Nanobody substitutions against a tryptophan-rich protein from Mastigocoleus

A loop tryptophan marks this site on the tryptophan-rich protein from Mastigocoleus, alongside strands bearing a lysine, a histidine and an arginine. The binder is a nanobody. All structures and binding effects below are inferred by computation, not observed.

Target sequence: MPKKQKYPHLLNSKWTSQKKIDGWRHFRVINRKNQSKWVYAEMVAACDPEVRFWINAQLLKDRSQWEAGWLSLREMHGGD

Starting nanobody: EVQLVESGGGLVQPGGSLRLSCAASGYISSDTSMGWYRQAPGKGREFVAAILSDDVIYYADSVKGRFTISRDNSKNTVYLQMNSLRAEDTAVYYCAAFPLSSPYGRYWGQGTQVTVSS

In silico complex, binder last:
Amino acid sequence: MPKKQKYPHLLNSKWTSQKKIDGWRHFRVINRKNQSKWVYAEMVAACDPEVRFWINAQLLKDRSQWEAGWLSLREMHGGD
Amino acid sequence: EVQLVESGGGLVQPGGSLRLSCAASGYISSDTSMGWYRQAPGKGREFVAAILSDDVIYYADSVKGRFTISRDNSKNTVYLQMNSLRAEDTAVYYCAAFPLSSPYGRYWGQGTQVTVSS
């Protein structure tokens, strides 16, 4: 179960996805919205503004899908 | 505003090498990621390589192992070392900058022509 969490620094935060999304693993949050009790984040690829999507920000707390920060591709590929 | 000026293009034989440079001037923040795109005649602009502000590096599959992106922060310059060039690498090469807090801000240079021909 994900913990109930606050999102104090969501805008401009850096994230690395565990799987490639349209060729990218490094994303930043460029927008947020509150809708009812939910917080949503707009993600954009670091160097490709055409790769962008909204997610429920709760998913960013799922370490099987996301890590905070921009982790080295060498580190991410080292486990092959 | 940031201004980007590419240099180092030219005519080279297959198997040859070139080194592209992109000098950034004006305001540029340390959280700006930089990259290279290219456009061949009659085709869309395609991604080549990027170096993120945290020094994470990406390459398009078509150039992996042949091209190396690097950065010299003391000169505000990013480089693309292009080895083992092929005819399919012929294109105008564009430098791009992606500031972290500017979701729609993508800055382009003027482009430099690379031609790989016998």

Numbering runs sequentially along each chain, without an antibody scheme. Initially, the nanobody's CDR2 lies against target H26, C47 and the tryptophan, W70, while CDR3 reaches target R28, I30 and P49. Substitutions are always in the nanobody. Each mutant is made from and compared with the reference, the best design so far, and is carried forward only where stated.

1. What happens with Y58F in CDR2 and Y104F and R106Y in CDR3? Result: The mutant is predicted to be strongly deleterious and has no reliable pose. In the reference, Y58 rests on target W24 and H26 and hydrogen-bonds to H26 and the nearby backbone; Y104 meets target R52, and R106 target P49. Two hydroxyls and a charge disappear together, so no single loss can be blamed.

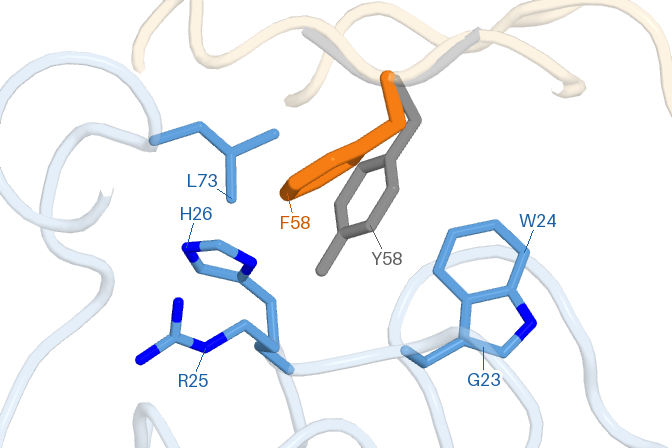
Y58F near target W24, R25 and H26, with the old side chain gray, the new one orange and target residues blue. Dashes in these pictures mark polar contacts in a single prediction; the description keeps to bonds found in a majority of the models.

2. How does the nanobody respond to A50M in CDR2 with L100G in CDR3? Result: The modelled interaction gets much weaker, and the binder's placement becomes uncertain. A50 sits against target C47, where methionine may be too large. Glycine removes the side chain that lay on target K14, R28 and W70.

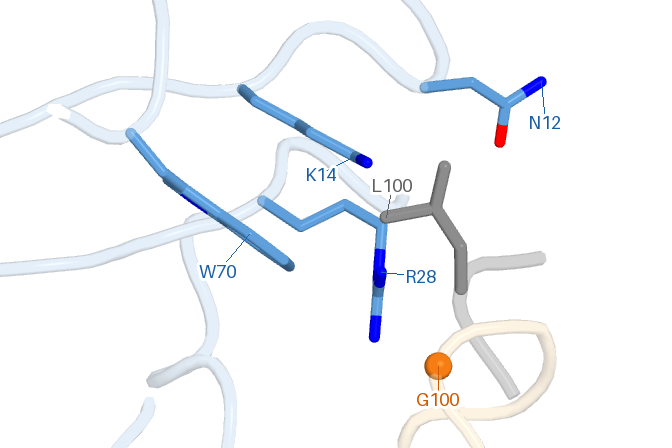
L100G beside target N12, K14, R28 and W70.

3. What follows from L52E and I57G in CDR2, plus R106W? Result: The mutant badly underperforms in silico, with no dependable pose. L52 nestles among target H26, A46, C47 and W70, a largely nonpolar patch that probably disfavors a carboxylate. I57 has no lasting target contact, though glycine could loosen the loop, and tryptophan replaces the arginine beside target P49.

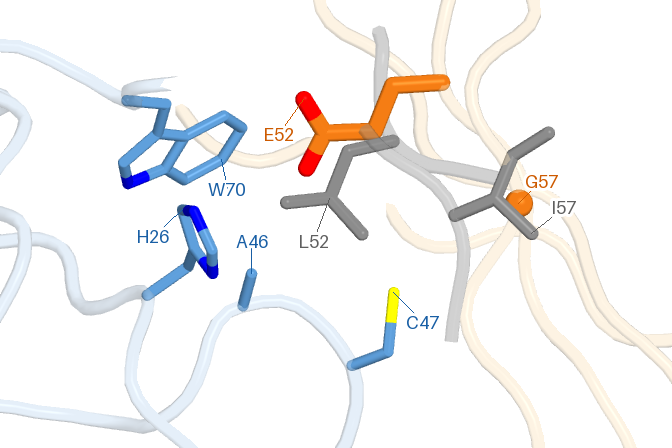
L52E and I57G with target H26, A46, C47 and W70.

4. Consider D54S in CDR2 with L100F and Y104P in CDR3: how do they fare? Result: The set is predicted to be beneficial and becomes the reference. P104 reaches target I30, V44 and P49 as well as R52, suggesting that its compact ring suits this hydrophobic patch. F100 adds target N12 to leucine's partners, while the backbone hydrogen bond to target R28 passes from positions 100 and 102 to S101. The gain comes despite S54 giving up a salt bridge to target K14 and only grazing W70.

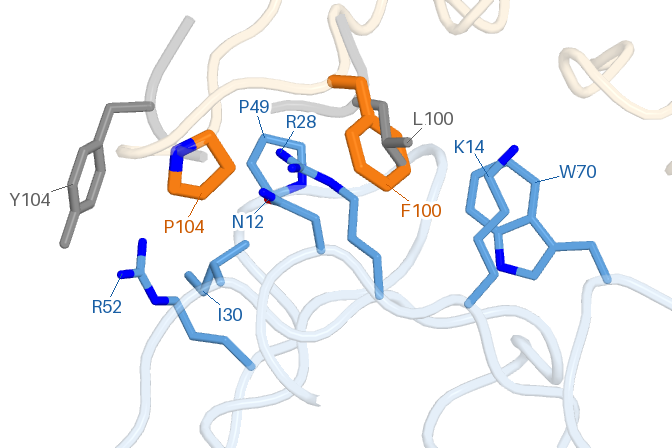
L100F and Y104P among target K14, R28, I30, P49 and W70.

5. What is the effect of S29D in CDR1, D55G in CDR2 and S102R in CDR3? Result: The modelled interaction gets stronger, and all three are carried forward. Positions 29 and 55 make no stable target contact before or after. R102 leans on target I30 where serine hydrogen-bonded to its backbone, and P104 leaves target R52. These contacts do not explain the gain.

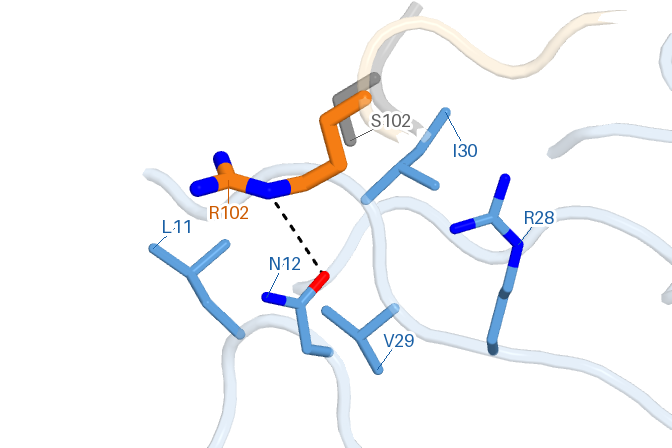
S102R near target R28, V29 and I30.

6. How do D31S in CDR1 and S101P and R106I in CDR3 affect the complex? Result: They are predicted to destabilize it. The salt bridges from D31 to target K14 and from R106 to target E50 vanish. P101 keeps the backbone bond to target R28 and adds contact with N12, but F100 leaves target W70 and P104 leaves target P49. New hydrogen bonds from S53 and S54 apparently cannot compensate.

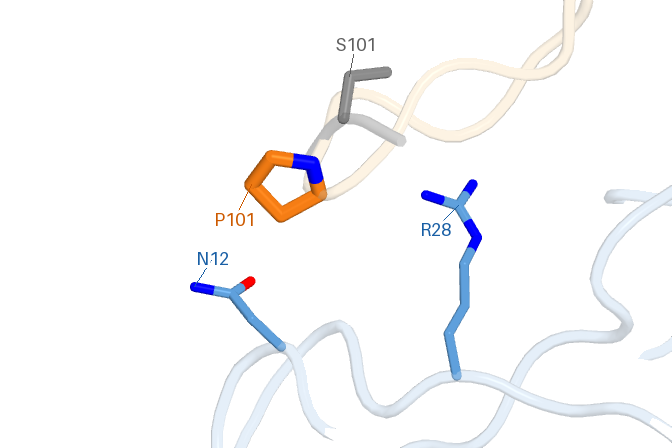
S101P beside target N12 and R28.

7. What comes of Y58R in CDR2 with F98D and P104A in CDR3? Result: A far weaker interaction is predicted, without a trustworthy pose. Charges replace the ring of Y58, on target W24 and H26, and that of F98, on target C47 and P49. Alanine also offers less surface than proline to target I30. Lost hydrophobic packing is a plausible cause.

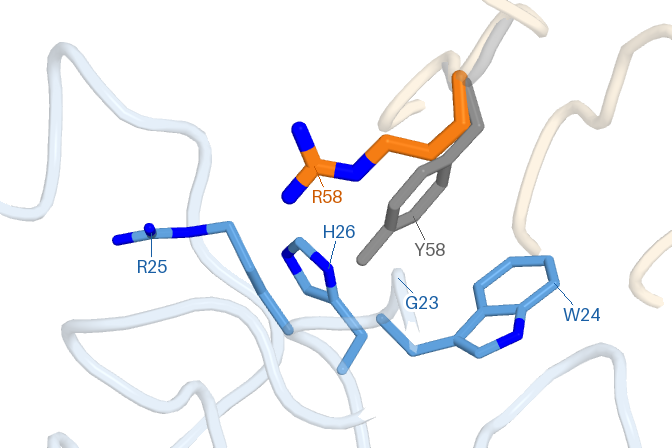
Y58R near target W24, R25 and H26.

8. How does the CDR2 pair A50I and L52F perform? Result: It greatly underperforms in silico, and no pose is convincing. Both original residues touch target C47, with L52 also meeting H26, A46 and W70. The replacements remain hydrophobic but are larger, so crowding is the likely problem.

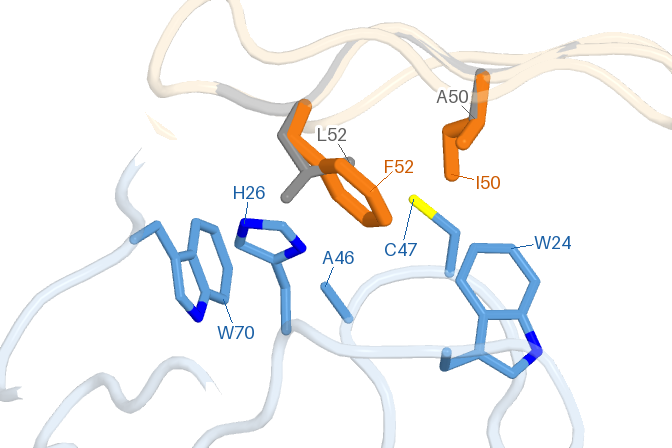
A50I and L52F with target H26, A46, C47 and W70.

9. What do F100L and R102S do in CDR3? Result: They are predicted to stabilize the complex, giving a new reference. L100 retains phenylalanine's contacts with target N12, K14, R28 and W70. S102 gives up arginine's contact with target I30, but both positions now hydrogen-bond to target R28 through their backbones. The smaller side chains may let the loop settle closer.

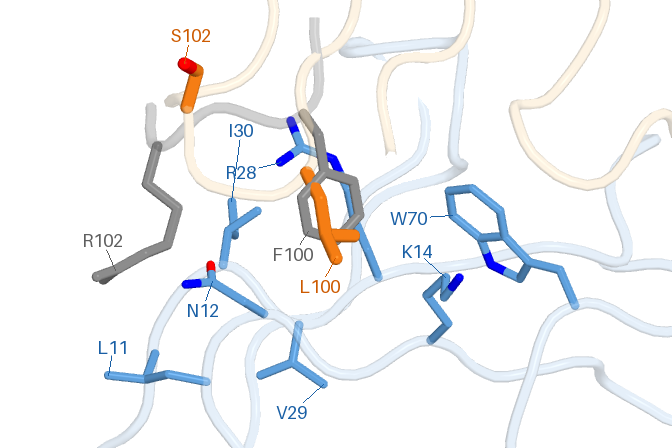
F100L and R102S beside target K14, R28, I30 and W70.

10. What happens when L52D in CDR2 joins P103Y in CDR3? Result: The pair is predicted to be highly deleterious and yields no reliable pose. Aspartate puts a charge where leucine lay on target H26, A46 and W70, echoing the glutamate of mutant 3. P103 only brushes target R28, but replacing it could reshape the loop.

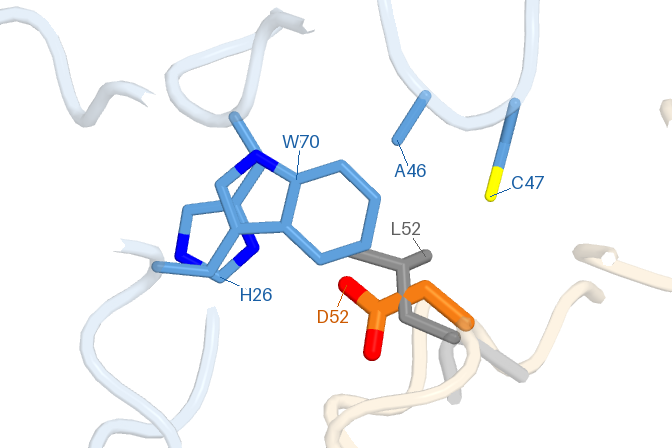
L52D among target H26, A46, C47 and W70.

11. How do D31W, V56Y and P104E, one in each CDR, turn out? Result: The modelled interaction weakens sharply, leaving the pose unresolved. Tryptophan cannot keep the salt bridge to target K14, and tyrosine adds bulk where V56 meets target H26. Glutamate brings charge to the nonpolar target I30, V44 and P49. Any of these could contribute.

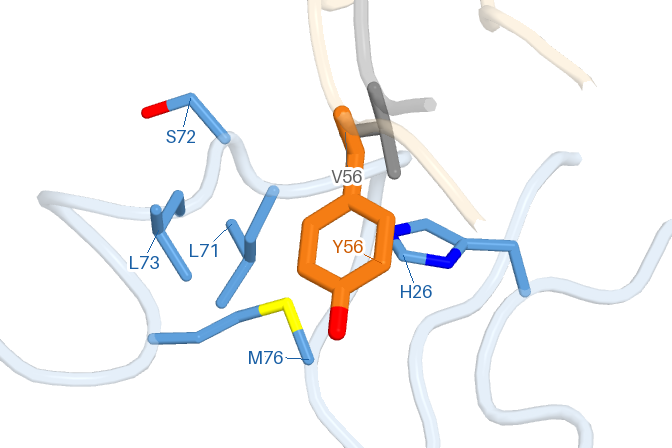
V56Y near target H26, L71, S72 and L73.

12. What is the outcome of L52I with Y58V in CDR2? Result: The pair is predicted to be neutral, and the reference stays. I52 keeps target H26 and W70 but loses A46. V58 still touches target W24 but loses H26 and all of tyrosine's hydrogen bonds, which therefore seem dispensable here. New contacts from S54 to the target's W70 backbone and from V56 to target S72 may compensate, although binder K64 approaches the like-charged target K20.

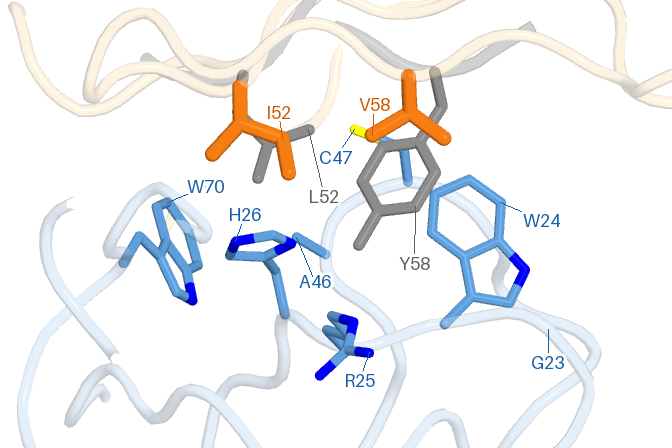
L52I and Y58V with target W24, H26, A46 and W70.

13. How does CDR3 respond to P104L and G105Y? Result: The mutant underperforms by a wide margin in silico. L104 keeps target I30 but trades V44 and P49 for R52, and Y105 finds no steady partner where glycine skimmed target P49. L100 loses target N12, W70 and its backbone bond to R28. Proline and glycine probably help set the shape of the whole loop.

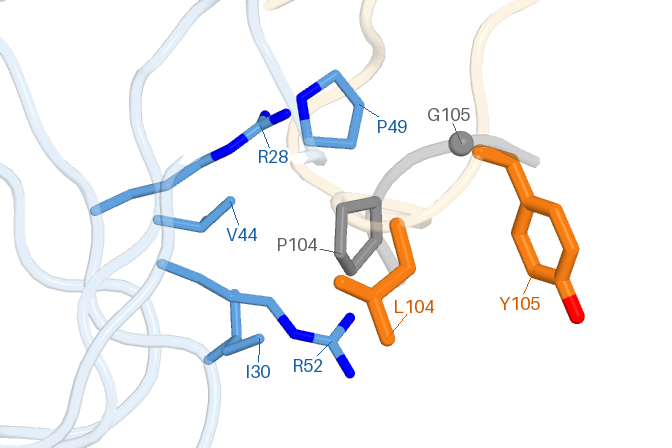
P104L and G105Y near target I30, V44, P49 and R52.

14. What results from S33M in CDR1 with F98Y and S102T in CDR3? Result: Marked destabilization is predicted. M33 settles on target C47, which serine only grazed, while Y98 loses C47 and keeps P49. T102 lacks the backbone bond to target R28, L100 leaves target K14, and P104 leaves target P49. Even modest additions seem able to unseat CDR3.

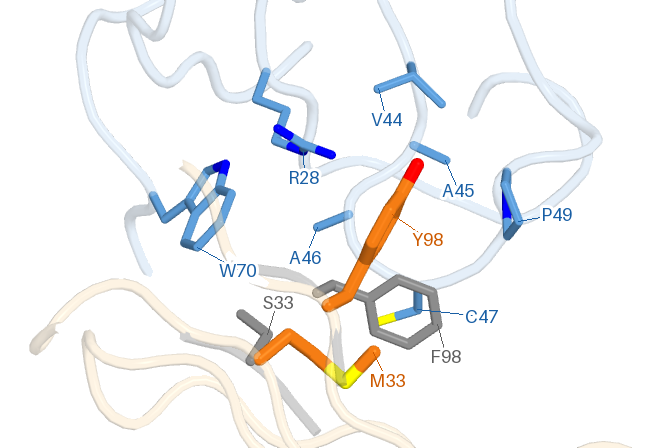
S33M and F98Y beside target C47, P49 and W70.

15. How do L52K and V56I in CDR2 fare with F98L in CDR3? Result: The modelled interaction is much weaker, with no credible pose. Lysine places charge by target A46 and W70, so mutants carrying either sign at position 52 have done poorly. Isoleucine enlarges the residue on target H26, and leucine removes the flat ring from target C47 and P49.

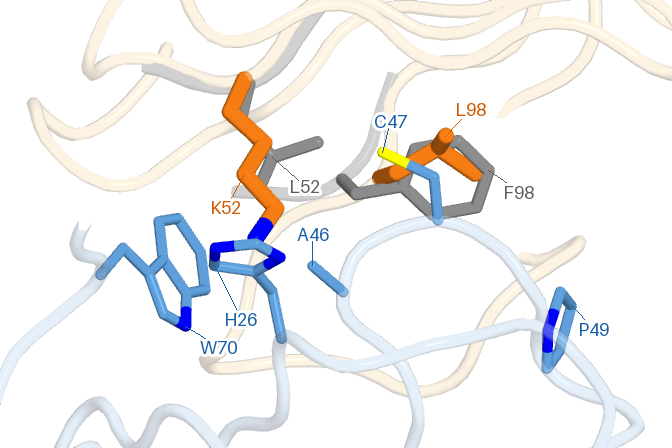
L52K and F98L with target H26, C47, P49 and W70.

16. What about L52V in CDR2 with P104K in CDR3? Result: The combination is predicted to be deleterious. V52 holds target H26 and W70 but loses A46, much as isoleucine did in the neutral mutant 12. Suspicion therefore falls more on K104, which abandons target I30, V44 and P49. Binder P99 also loses its backbone bond to target R28.

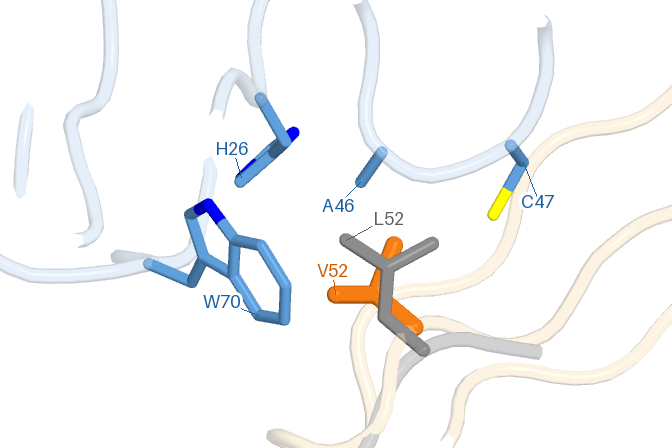
L52V among target H26, A46, C47 and W70.

17. How does the complex respond to D31S in CDR1 and S101L in CDR3? Result: It is predicted to be greatly destabilized. As in mutant 6, S31 forfeits the salt bridge to target K14. L101 gains a backbone bond to target R28, which serine scarcely touched, but P99 and L100 lose theirs. Both the missing charge and a shifted loop may matter.

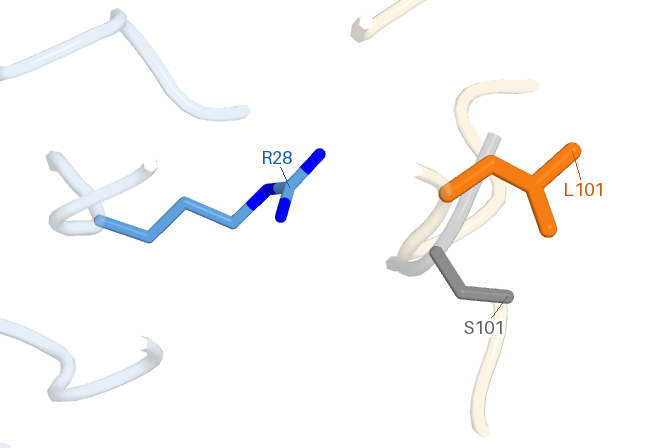
S101L beside target R28.

18. What follows from V56R in CDR2 with S101T and P104L in CDR3? Result: The mutant falls far short in silico and cannot be placed with confidence. Arginine brings length and charge next to target H26, and threonine adds a branch near target R28. Leucine again replaces the proline on target I30, V44 and P49, possibly disturbing the loop as in mutant 13.

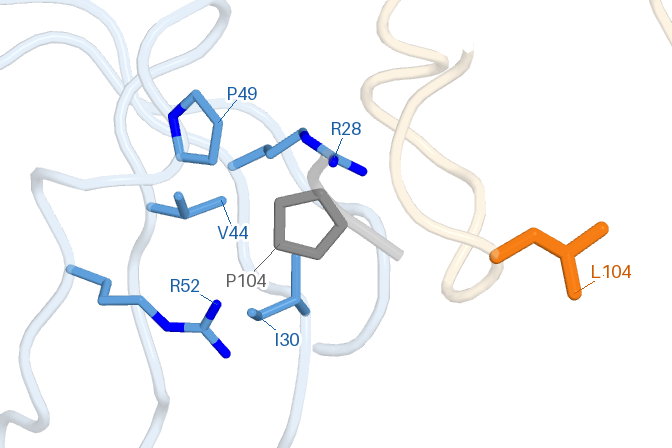
P104L near target I30, V44, P49 and R52.

19. What is the effect of L52I in CDR2 with F98Y and S102A in CDR3? Result: The set is predicted to be severely deleterious. I52 makes the same contacts as in mutant 12, which points toward CDR3. Y98 keeps target C47 but loses P49, A102 lacks the backbone bond to target R28, and P104 slips off target P49. As in mutant 14, positions 98 and 102 change together, so their effects cannot be separated.

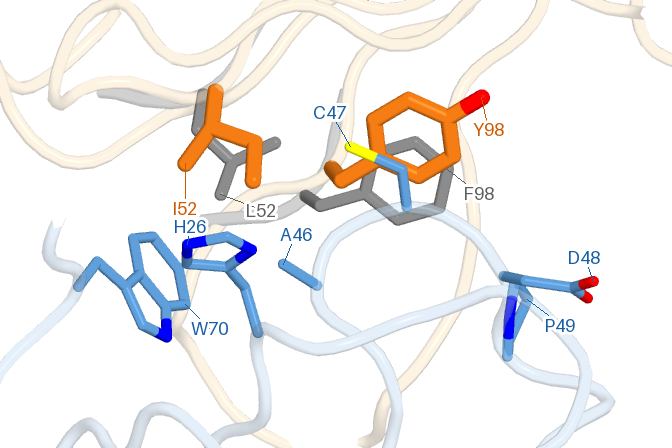
L52I and F98Y with target H26, C47, P49 and W70.

The best design is mutant 9, which far outperforms the start in silico and has a confidently modelled interface. It retains S29D, D54S, D55G and Y104P; positions 100 and 102 have returned to their original residues.

Final nanobody: EVQLVESGGGLVQPGGSLRLSCAASGYIDSDTSMGWYRQAPGKGREFVAAILSSGVIYYADSVKGRFTISRDNSKNTVYLQMNSLRAEDTAVYYCAAFPLSSPPGRYWGQGTQVTVSS

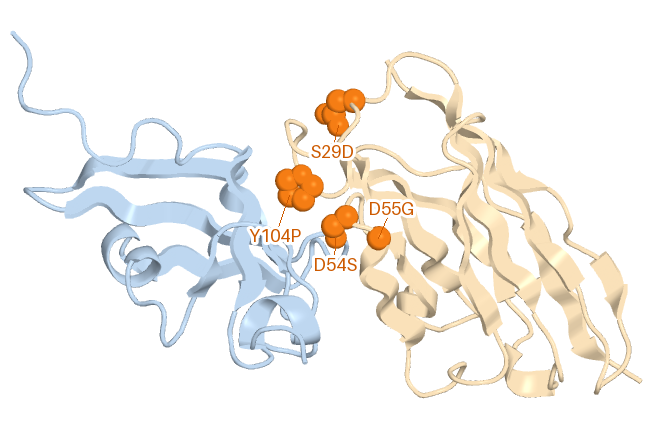
The final complex, with the target pale blue, the binder pale orange and side chains that differ from the start as orange spheres.

The predictions favor closely fitted hydrophobic side chains: small A50 against target C47, a medium aliphatic residue at 52 on target H26 and W70, V56 on target H26, F98 across target C47 and P49, and P104 on target I30, V44 and P49. Framework F47 covers target W24 and Y37 hydrogen-bonds to the target's C47 backbone. Y58 also meets target W24, though valine is tolerated alongside L52I.

They also favor an acidic D31 opposite target K14, and a CDR3 that presents the backbones of P99, L100 and S102 to target R28 while L100 reaches target W70. They argue against charge at 52, 98 or 104, extra bulk at 50, 52 or 56, and replacing P104. Since every mutant combines substitutions, these preferences are inferred from patterns rather than isolated effects.